Nanobody mutations against Marinobacter tRNA pseudouridine synthase C

The target is tRNA pseudouridine synthase C from Marinobacter.

Target sequence: MATHAMTLRIAVPMPQETLPLIYRDDHMVVVDKPANLLVHPSEIDRRETRSAMMILRDQLGQWVWPAHRLDRPTSGLLVFALDRDCARELAMAFQEHRVRKEYLAIVRGHPPLGGIIRHALTVKDDMGSRRNTDAEPQPALTLYHRLAHATADWAADKRYSTSRYALVRCRPATGRRHQLRRHLKHISHPIIGDSSYGKGPHNRAFAEAFGESRLYLHASDLWLNHPVTGAPIALSAPPPDAFLRVAGAFGWGESAMIRHGQAHVTKE

Starting nanobody, numbered sequentially along the chain: QVQLQESGGGLVQPGGSLRLSCAASGTIRDSDVLGWYRQAPGKERELVASIIRKNFTVYAESVEGRFTISRDNVKNTLYLQMNSLKPEDTAMYYCRDYDRDSWGQGTQVTVSS

Modelled complex:
């Protein structure tokens, strides 16, 4: 029990947790969200006391507004506004698909070199709602390119002596809930580490080999117009260490995961 | 960082065998990603084989079934057994500890023809 028979002590400030900042100006901040962190406090998960919003608020000493969301297990670029007017404009830009997004994913199998996944997805409840609906699936579109592939000499699936994996870059053209995770499962190439849509034996093999369990999905690149000035902004988050260790083991060059010419990588 | 030193390279006829060794100056952790890479003249450096722990191995397609990677954590040594060598296996061979960001200086393998 860390909390406390300490009623007579001067409180020593705990070291403040911080998020890596990729971009900051007077109106907006973009962070590199770690895996397994909620974006926003939620009444759905009342036991979770950490969120990116709360960390960043304390880090900057002011209120912040998330402009969009990433799934809890997804890492990478997450945009915050520093005032309500910018929050509204950024939220509209995401809602109206005026923001281009790209992700890196590690998937089971060897998908085609490139492709288009046009597959409508069922509507899922937003946070704060407990109802499922049987509403018509909504159009969803994802483009992808296979950047690299490998065959590991390990028997994750009992039926096979080896296991196939690939690195893909994904561009969702729509923003449905869990879209990349569901689309990649739909083409039989689920993301490694996905507890909802993935393959358990392959997830366990990765966790055993690399010593880390996570969803291998990373919001790597973002293009948007500044909410005040209208100037185009292009941002990249570096590949997580977990991705780089897989790349090392599989012989994938690190340059395959980085768009060439992006200079704005801040690691600490 | 750990310093790595390769040995065991040399000149061999097609169909021959060589065993490369990579000695580390310190303890190799069981969880480290270790690998052998090679670079032929005019080509990019490429992975030949990797191993994590004693049982998670990856091989390049071009060497599958001919090469075997292994590690001895007591001796802090990484091995590459190369059988059925072909002229296209001619290259400088490097060992790497990815987690320590360490490379060896390389050992030349030449398959003569």
């Amino acid at each position: 029990m860390a909390t406390h028979a300490m009623t007579l002590r001067i409180a020593v400030p705990m070291p403040q947790e911080t998020l890596p900042l990729i971009y900051r100006d007077d109106h907006m901040v973009v962070v590199d969200k770690p895996a397994n962190l909620l974006v926003h406090p939620s009444e759905i998960d009342r036991r979770e006391t950490r969120s990116a919003m709360m960390i960043l608020r304390d880090q900057l000493g002011q209120w912040v507004w998330p402009a969009h969301r990433l799934d809890r297990p997804t890492s990478g670029l997450l945009v915050f506004a520093l005032d309500r007017d910018c929050a509204r404009e950024l939220a509209m830009a995401f809602q109206e698909h005026r923001v281009r997004k790209e992700y890196l994913a590690i998937v089971r199998g060897h998908p085609p070199l490139g492709g288009i996944i046009r597959h409508a997805l069922t509507v899922k409840d937003d946070m704060g709602s407990r109802r499922n609906t049987d509403a018509e699936p909504q159009p969803a579109l994802t483009l992808y390119h296979r950047l690299a592939h490998a065959t590991a000499d390990w028997a994750a699936d009992k039926r096979y002596s080896t296991s196939r994996y690939a690195l893909v870059r994904c561009r969702p053209a729509t923003g449905r809930r869990h879209q990349l995770r569901r689309h990649l499962k739909h083409i039989s190439h689920p993301i490694i580490g996905d507890s909802s849509y993935g393959k358990g034996p392959h997830n366990r093999a990765f966790a055993e080999a690399f010593g880390e369990s996570r969803l291998y999905l990373h919001a790597s690149d973002l293009w948007l117009n500044h909410p005040v000035t209208g100037a185009p902004i292009a941002l990249s988050a570096p590949p997580p260490d977990a991705f780089l260790r897989v790349a090392g083991a599989f012989g994938w060059g690190e340059s395959a995961m980085i768009r060439h010419g992006q200079a704005h990588v801040t690691k600490e | 960082q750990v310093q790595l030193q390769e040995s065991g390279g040399g000149l061999v006829q097609p169909g021959g065998s060589l065993r490369l060794s990579c000695a580390a100056s310190g303890t190799i952790r069981d969880s480290d990603v270790l690998g052998w890479y090679r670079q032929a003249p005019g080509k990019e450096r490429e992975l030949v084989a990797s191993i994590i722990r004693k049982n998670f191995t990856v091989y390049a397609e071009s060497v599958e079934g001919r090469f075997t990677i292994s590690r001895d954590n007591v001796k802090n040594t990484l091995y590459l057994q190369m059988n059925s060598l072909k002229p296209e296996d001619t290259a400088m061979y490097y060992c790497r500890d990815y987690d320590r960001d360490s490379w060896g200086q390389g050992t030349q393998v030449t398959v003569s023809s």

Every structure and effect described here comes from computation, and none has been measured.

Consider F56N, in CDR2 of the binder. Relative to the running best, which is the starting design, predicted affinity is sharply lowered. The F56 ring rests against target W154, E208 and A209, spanning a loop and a helix, whereas the asparagine variant cannot be placed reliably on the target. A small polar amide probably cannot cover that largely nonpolar patch, and F56 stays.

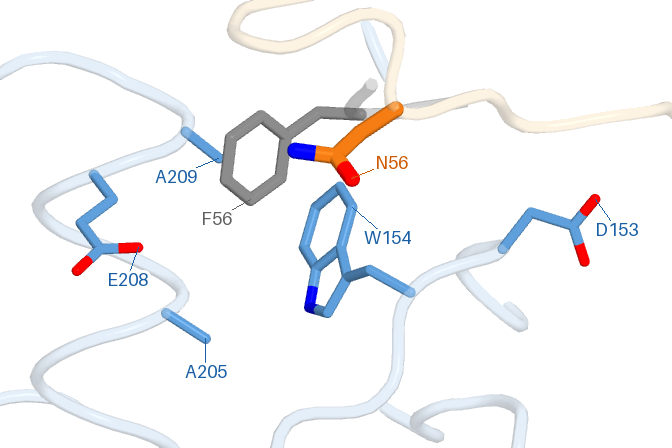
F56N near target W154, E208 and A209, with the old side chain gray, the new one orange and target residues blue. Only one of the repeated predictions is pictured each time, with dashes for its possible hydrogen bonds; a bond that most other predictions lack is treated as absent in the text.

One would expect the S50E variant, compared with the running best, to bind the target much more weakly. Binder S50, in CDR2, sits against the target's helical residue A249 and hydrogen bonds to its backbone. With glutamate, no dependable binding arrangement emerges. The longer, charged side chain likely lacks room and cannot donate a hydrogen bond as the serine hydroxyl can.

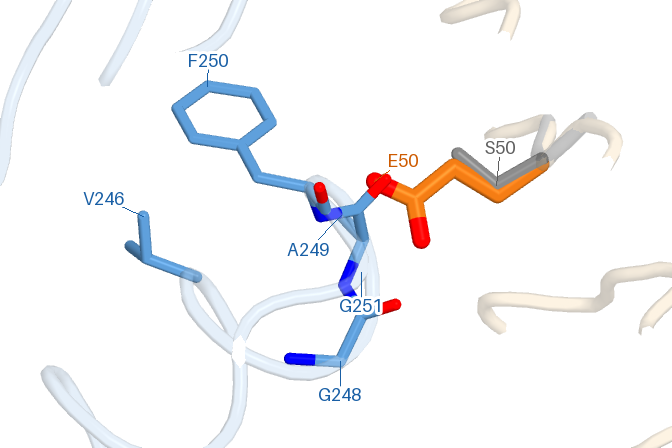
S50E laid onto the earlier design's pose, near target G248, A249 and F250.

With F56W, the binder may well bind the target far less avidly. Tryptophan keeps the aromatic character that F56 presents to target W154, E208 and A209, yet the modelled complex becomes uncertain. Aromaticity alone is evidently not enough, and the larger double ring may not fit between the loop and the helix.

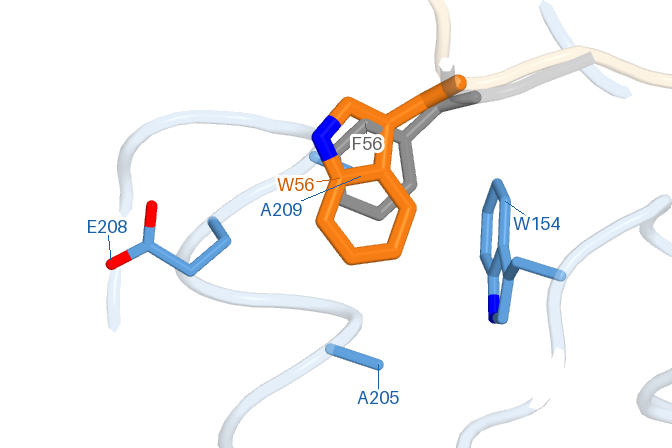
F56W with target W154, A205, E208 and A209.

With R53W, the predicted affinity of the binder for the target falls steeply. Binder R53, in CDR2, hydrogen bonds to the backbone of target E208, while the tryptophan variant finds no convincing position on the target. A flexible, positively charged donor plausibly suits this acidic helical residue better than a rigid, neutral ring does.

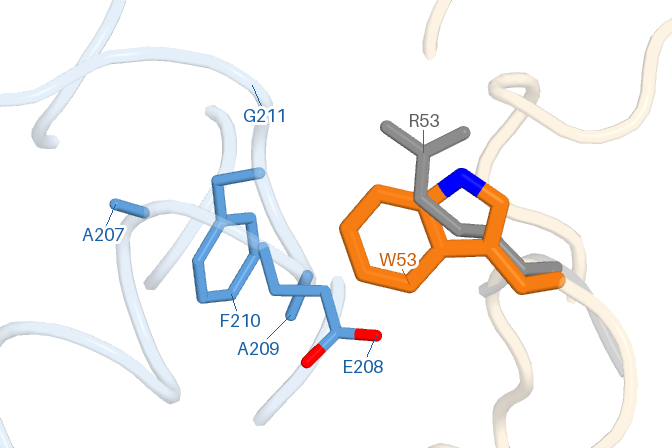
R53W laid onto the earlier design's pose, near target E208, A209 and F210.

F56L is predicted to be strongly unfavorable for binding. Leucine is hydrophobic, like the phenylalanine that lies against target W154, E208 and A209, but it gives no trustworthy model of the complex. Together with the asparagine and tryptophan results, this suggests that the site selects for the size and flat shape of a phenyl ring.

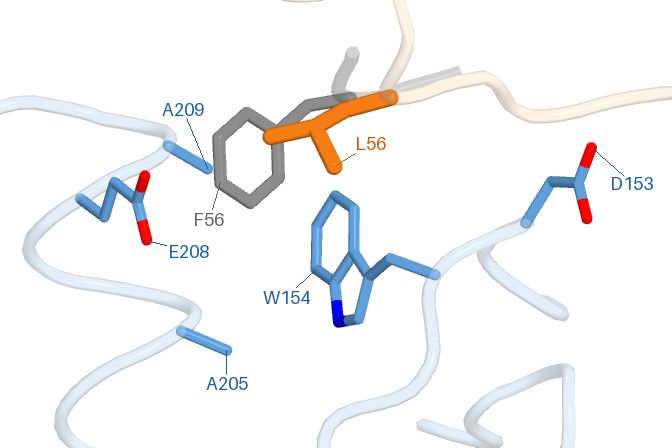
F56L with target D153, W154, E208 and A209.

Consider R53M. Relative to the running best, the computed affinity of this binder is greatly lowered. Methionine is long and flexible like arginine, but its side chain has no charge and cannot donate a hydrogen bond to the backbone of target E208. The variant's placement is unresolved, which points to the charged tip of binder R53 as the part that matters.

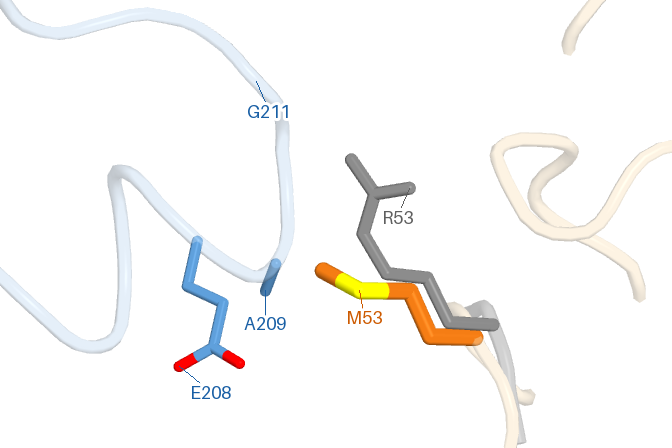
R53M laid onto the earlier design's pose, near target E208, A209 and G211.

One would expect the S50W variant to bind the target much more weakly than the running best. The binder's smallest hydroxyl-bearing side chain, hydrogen bonded to the backbone of target A249, gives way to a bulky indole, and the prediction no longer settles on a complex. Crowding is a likely cause, since serine already touches the helix. The starting design remains the running best.

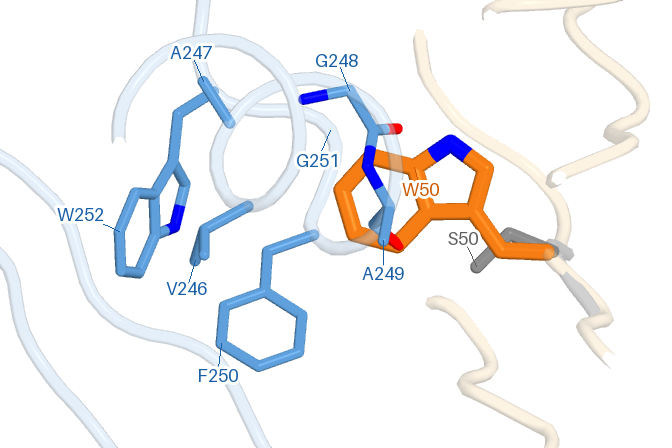
S50W laid onto the earlier design's pose, near target G248, A249, F250 and G251.

With N55R, the binder may well bind the target more avidly. Binder N55, in CDR2, only grazes target D153, whereas arginine reaches target E208 and forms a salt bridge. The gain probably comes from giving an underused position the length and charge to pair with that carboxylate, at little cost in existing contact. N55R is carried forward into the running best.

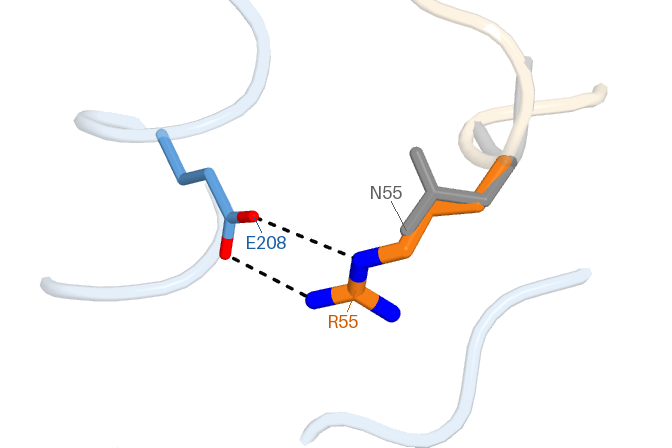
N55R with target E208.

With V58F, the predicted affinity for the target falls. Binder V58, in CDR2, nestles against target A152, on a strand, and F250, on a helix. Phenylalanine keeps the contact with F250 but trades A152 for target A150 and T151. The larger ring seems to lie farther along the strand instead of filling the spot that valine fits, and V58 is retained.

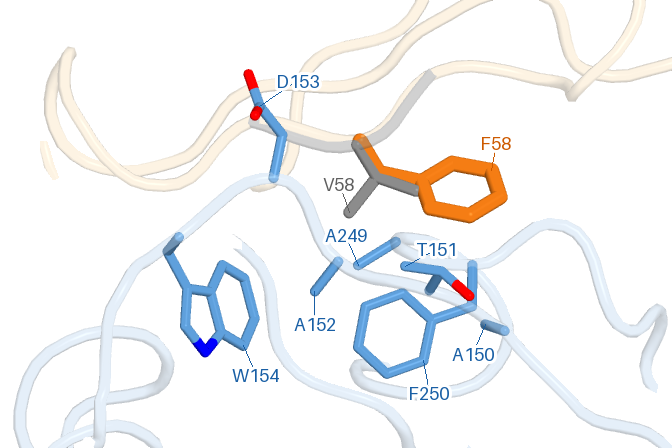
V58F with target A150, T151, A152 and F250.

D99N is predicted to be unfavorable for binding. Binder D99, in CDR3, forms a salt bridge with target R245, which the similarly sized but neutral asparagine hardly contacts. Binder S31 also loses its backbone hydrogen bond to R245, and binder Y98 no longer lies against that arginine. The negative charge may therefore hold R245 where its other partners can use it, and D99 stays.

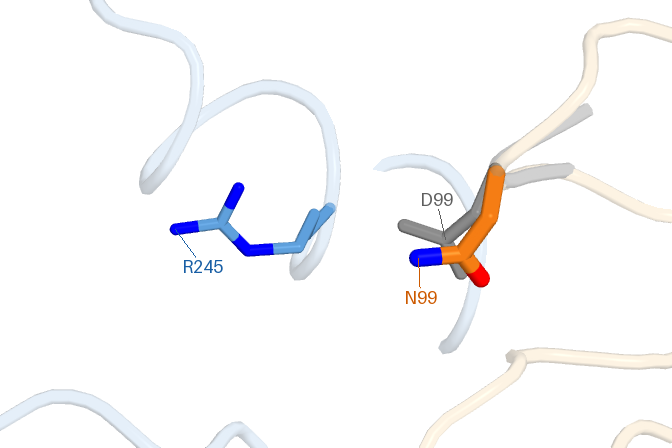
D99N with target R245.

Consider R53K. Relative to the running best, the predicted affinity of this binder is raised. Lysine hydrogen bonds to the backbone of target E208 just as arginine does, so the contacts do not explain the improvement. The result does fit the idea that this position needs a positively charged donor, which neither tryptophan nor methionine supplies. R53K joins N55R in the running best.

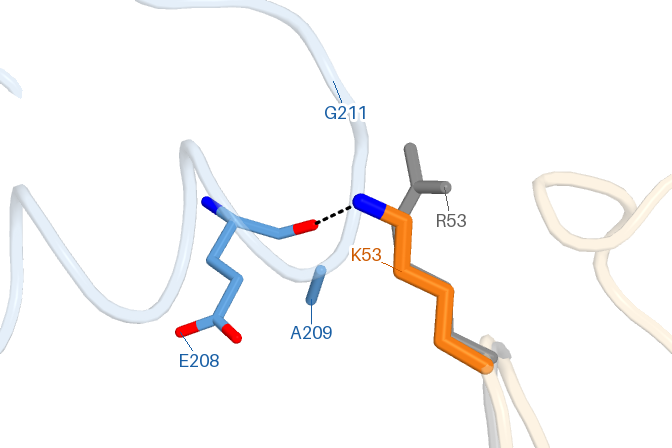
R53K with target E208, A209 and G211.

One would expect the V33I variant, compared with the running best, to bind the target more tightly. Binder V33, in CDR1, touches target A249, and isoleucine keeps that contact while extending to target F210 and R245. In the binder's framework, Y37 loses its hydrogen bond to the backbone of target G248, and L47 loses contact with target F250. Better filling of the space between the target's helices apparently outweighs those losses. V33I is carried forward alongside R53K and N55R.

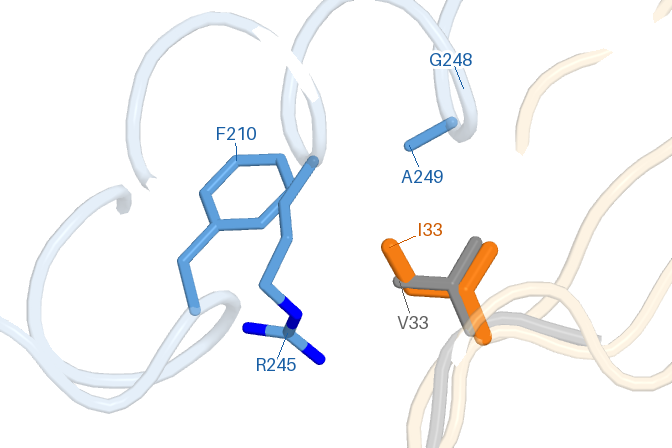
V33I with target F210, R245, G248 and A249.

With S50Y, the binder may well bind the target far less avidly. Tyrosine has a hydroxyl, but carries it at the far end of a ring, where it is unlikely to reproduce the serine's hydrogen bond to the backbone of target A249. As with glutamate and tryptophan, the way the variant sits on the target is left in doubt, consistent with a tight space.

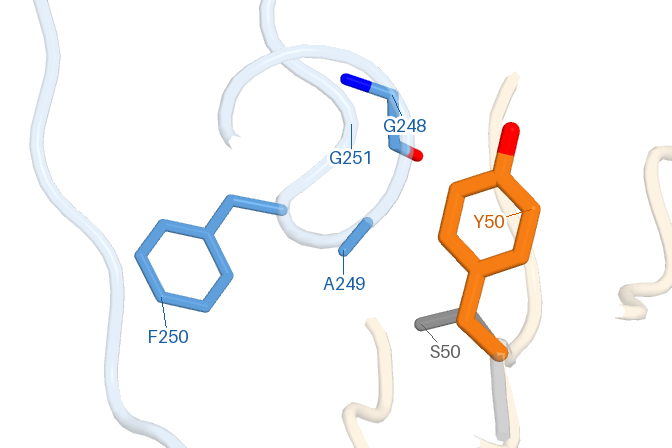
S50Y laid onto the earlier design's pose, near target G248, A249, F250 and G251.

With Y98H, the predicted affinity stays about where it was. Binder Y98, in CDR3, lies along target L244, R245 and G248 and hydrogen bonds to the L244 backbone. Histidine keeps R245 and G248 but gives up L244 altogether, while binder L47 regains its contact with target F250. Either the L244 interactions contribute little or the regained contact offsets them. The running best keeps Y98.

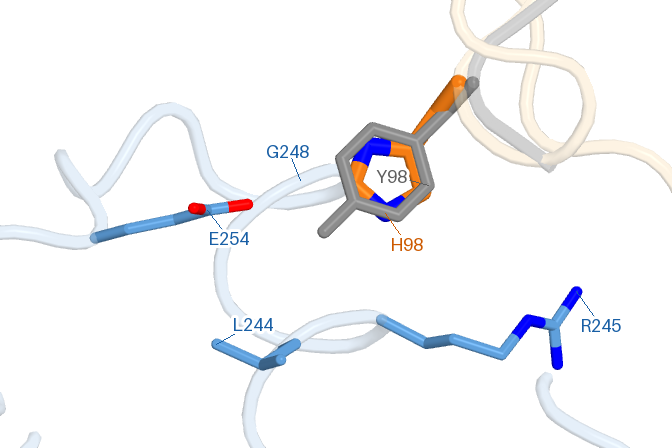
Y98H with target L244, R245, G248 and E254.

S50G is predicted to be strongly unfavorable for binding. Serine touches target A249 and hydrogen bonds to its backbone, but glycine makes no lasting contact with the target, and renewed contact between binder L47 and target F250 does not compensate. Glycine cannot crowd the site, so being small is not sufficient. The position appears to need both serine's compactness and its hydroxyl.

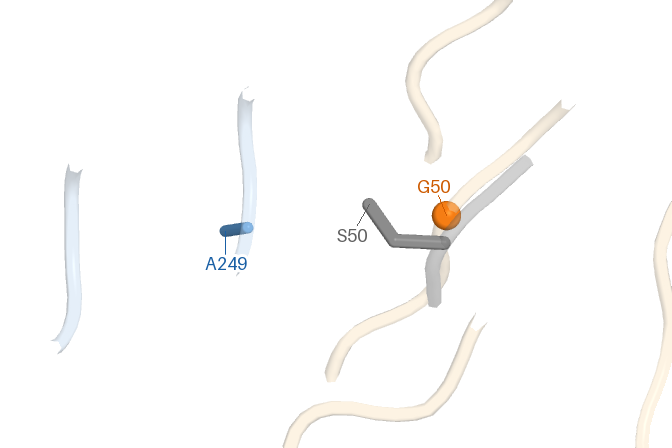
S50G with target A249.

Consider F56I. Relative to the running best, the predicted affinity of this binder is sharply lowered. A branched aliphatic side chain replaces the ring that meets target W154, E208 and A209, and no credible complex results. This echoes leucine and supports the inference that hydrophobicity cannot substitute for phenylalanine's shape here.

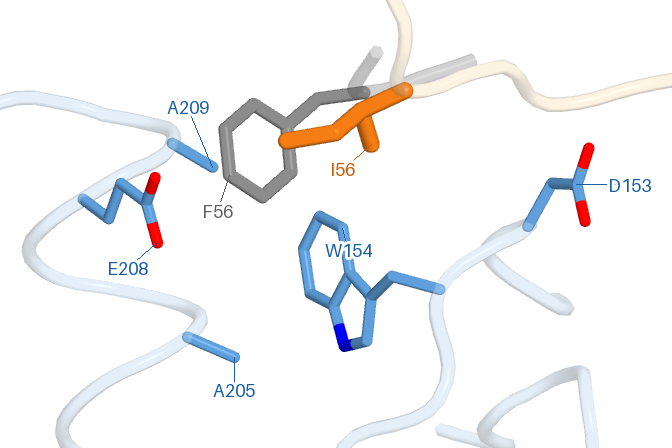
F56I with target W154, A205, E208 and A209.

One would expect the Y98W variant to bind the target about as tightly as the running best. Tryptophan lies against target L244, R245 and G248 as tyrosine does, but lacks the hydrogen bond to the L244 backbone. Since histidine also drops that bond with little effect, it looks dispensable, and rings of different sizes seem to serve on this helix face. Y98 is retained.

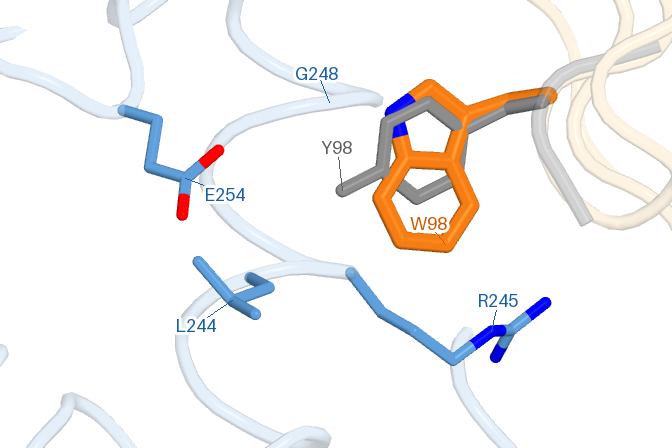
Y98W with target L244, R245, G248 and E254.

The best design overall carries V33I, R53K and N55R. It is predicted to bind far better than the starting nanobody, and its interface is modelled with confidence.

Final sequence: QVQLQESGGGLVQPGGSLRLSCAASGTIRDSDILGWYRQAPGKERELVASIIKKRFTVYAESVEGRFTISRDNVKNTLYLQMNSLKPEDTAMYYCRDYDRDSWGQGTQVTVSS

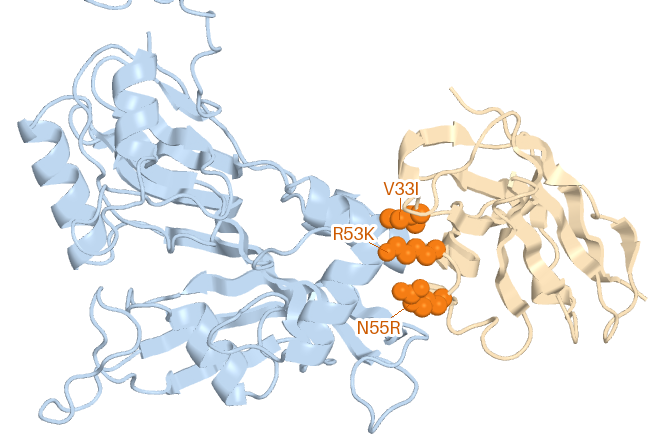
The final complex, with the target pale blue, the binder pale orange and the side chains that differ from the start as orange spheres.

The predictions favor a binder that covers the target's helical surfaces around A209, F210 and A249 with closely fitted nonpolar side chains and matches the charges beside them. On the binder, that means isoleucine at 33 reaching target F210, R245 and A249, phenylalanine at 56 against target W154, E208 and A209, and compact valine at 58 against target A152 and F250. Serine at 50 supplies a short hydrogen bond donor for the target's A249 backbone. Target E208 is best served by lysine at binder position 53, for its backbone, and arginine at 55, for its carboxylate, while target R245 calls for the negative charge of binder D99. Binder I52 against target A209 and F210, and binder T57 and Y59 at target D153, also contribute contacts, though no candidate tests them.

Binder position 98 is the tolerant one, with tyrosine, histidine and tryptophan predicted to perform about equally. The predictions argue against enlarging or removing the side chain at 50, replacing the phenyl ring at 56, putting a bulky ring at 58, and neutralizing the charge at 53 or 99.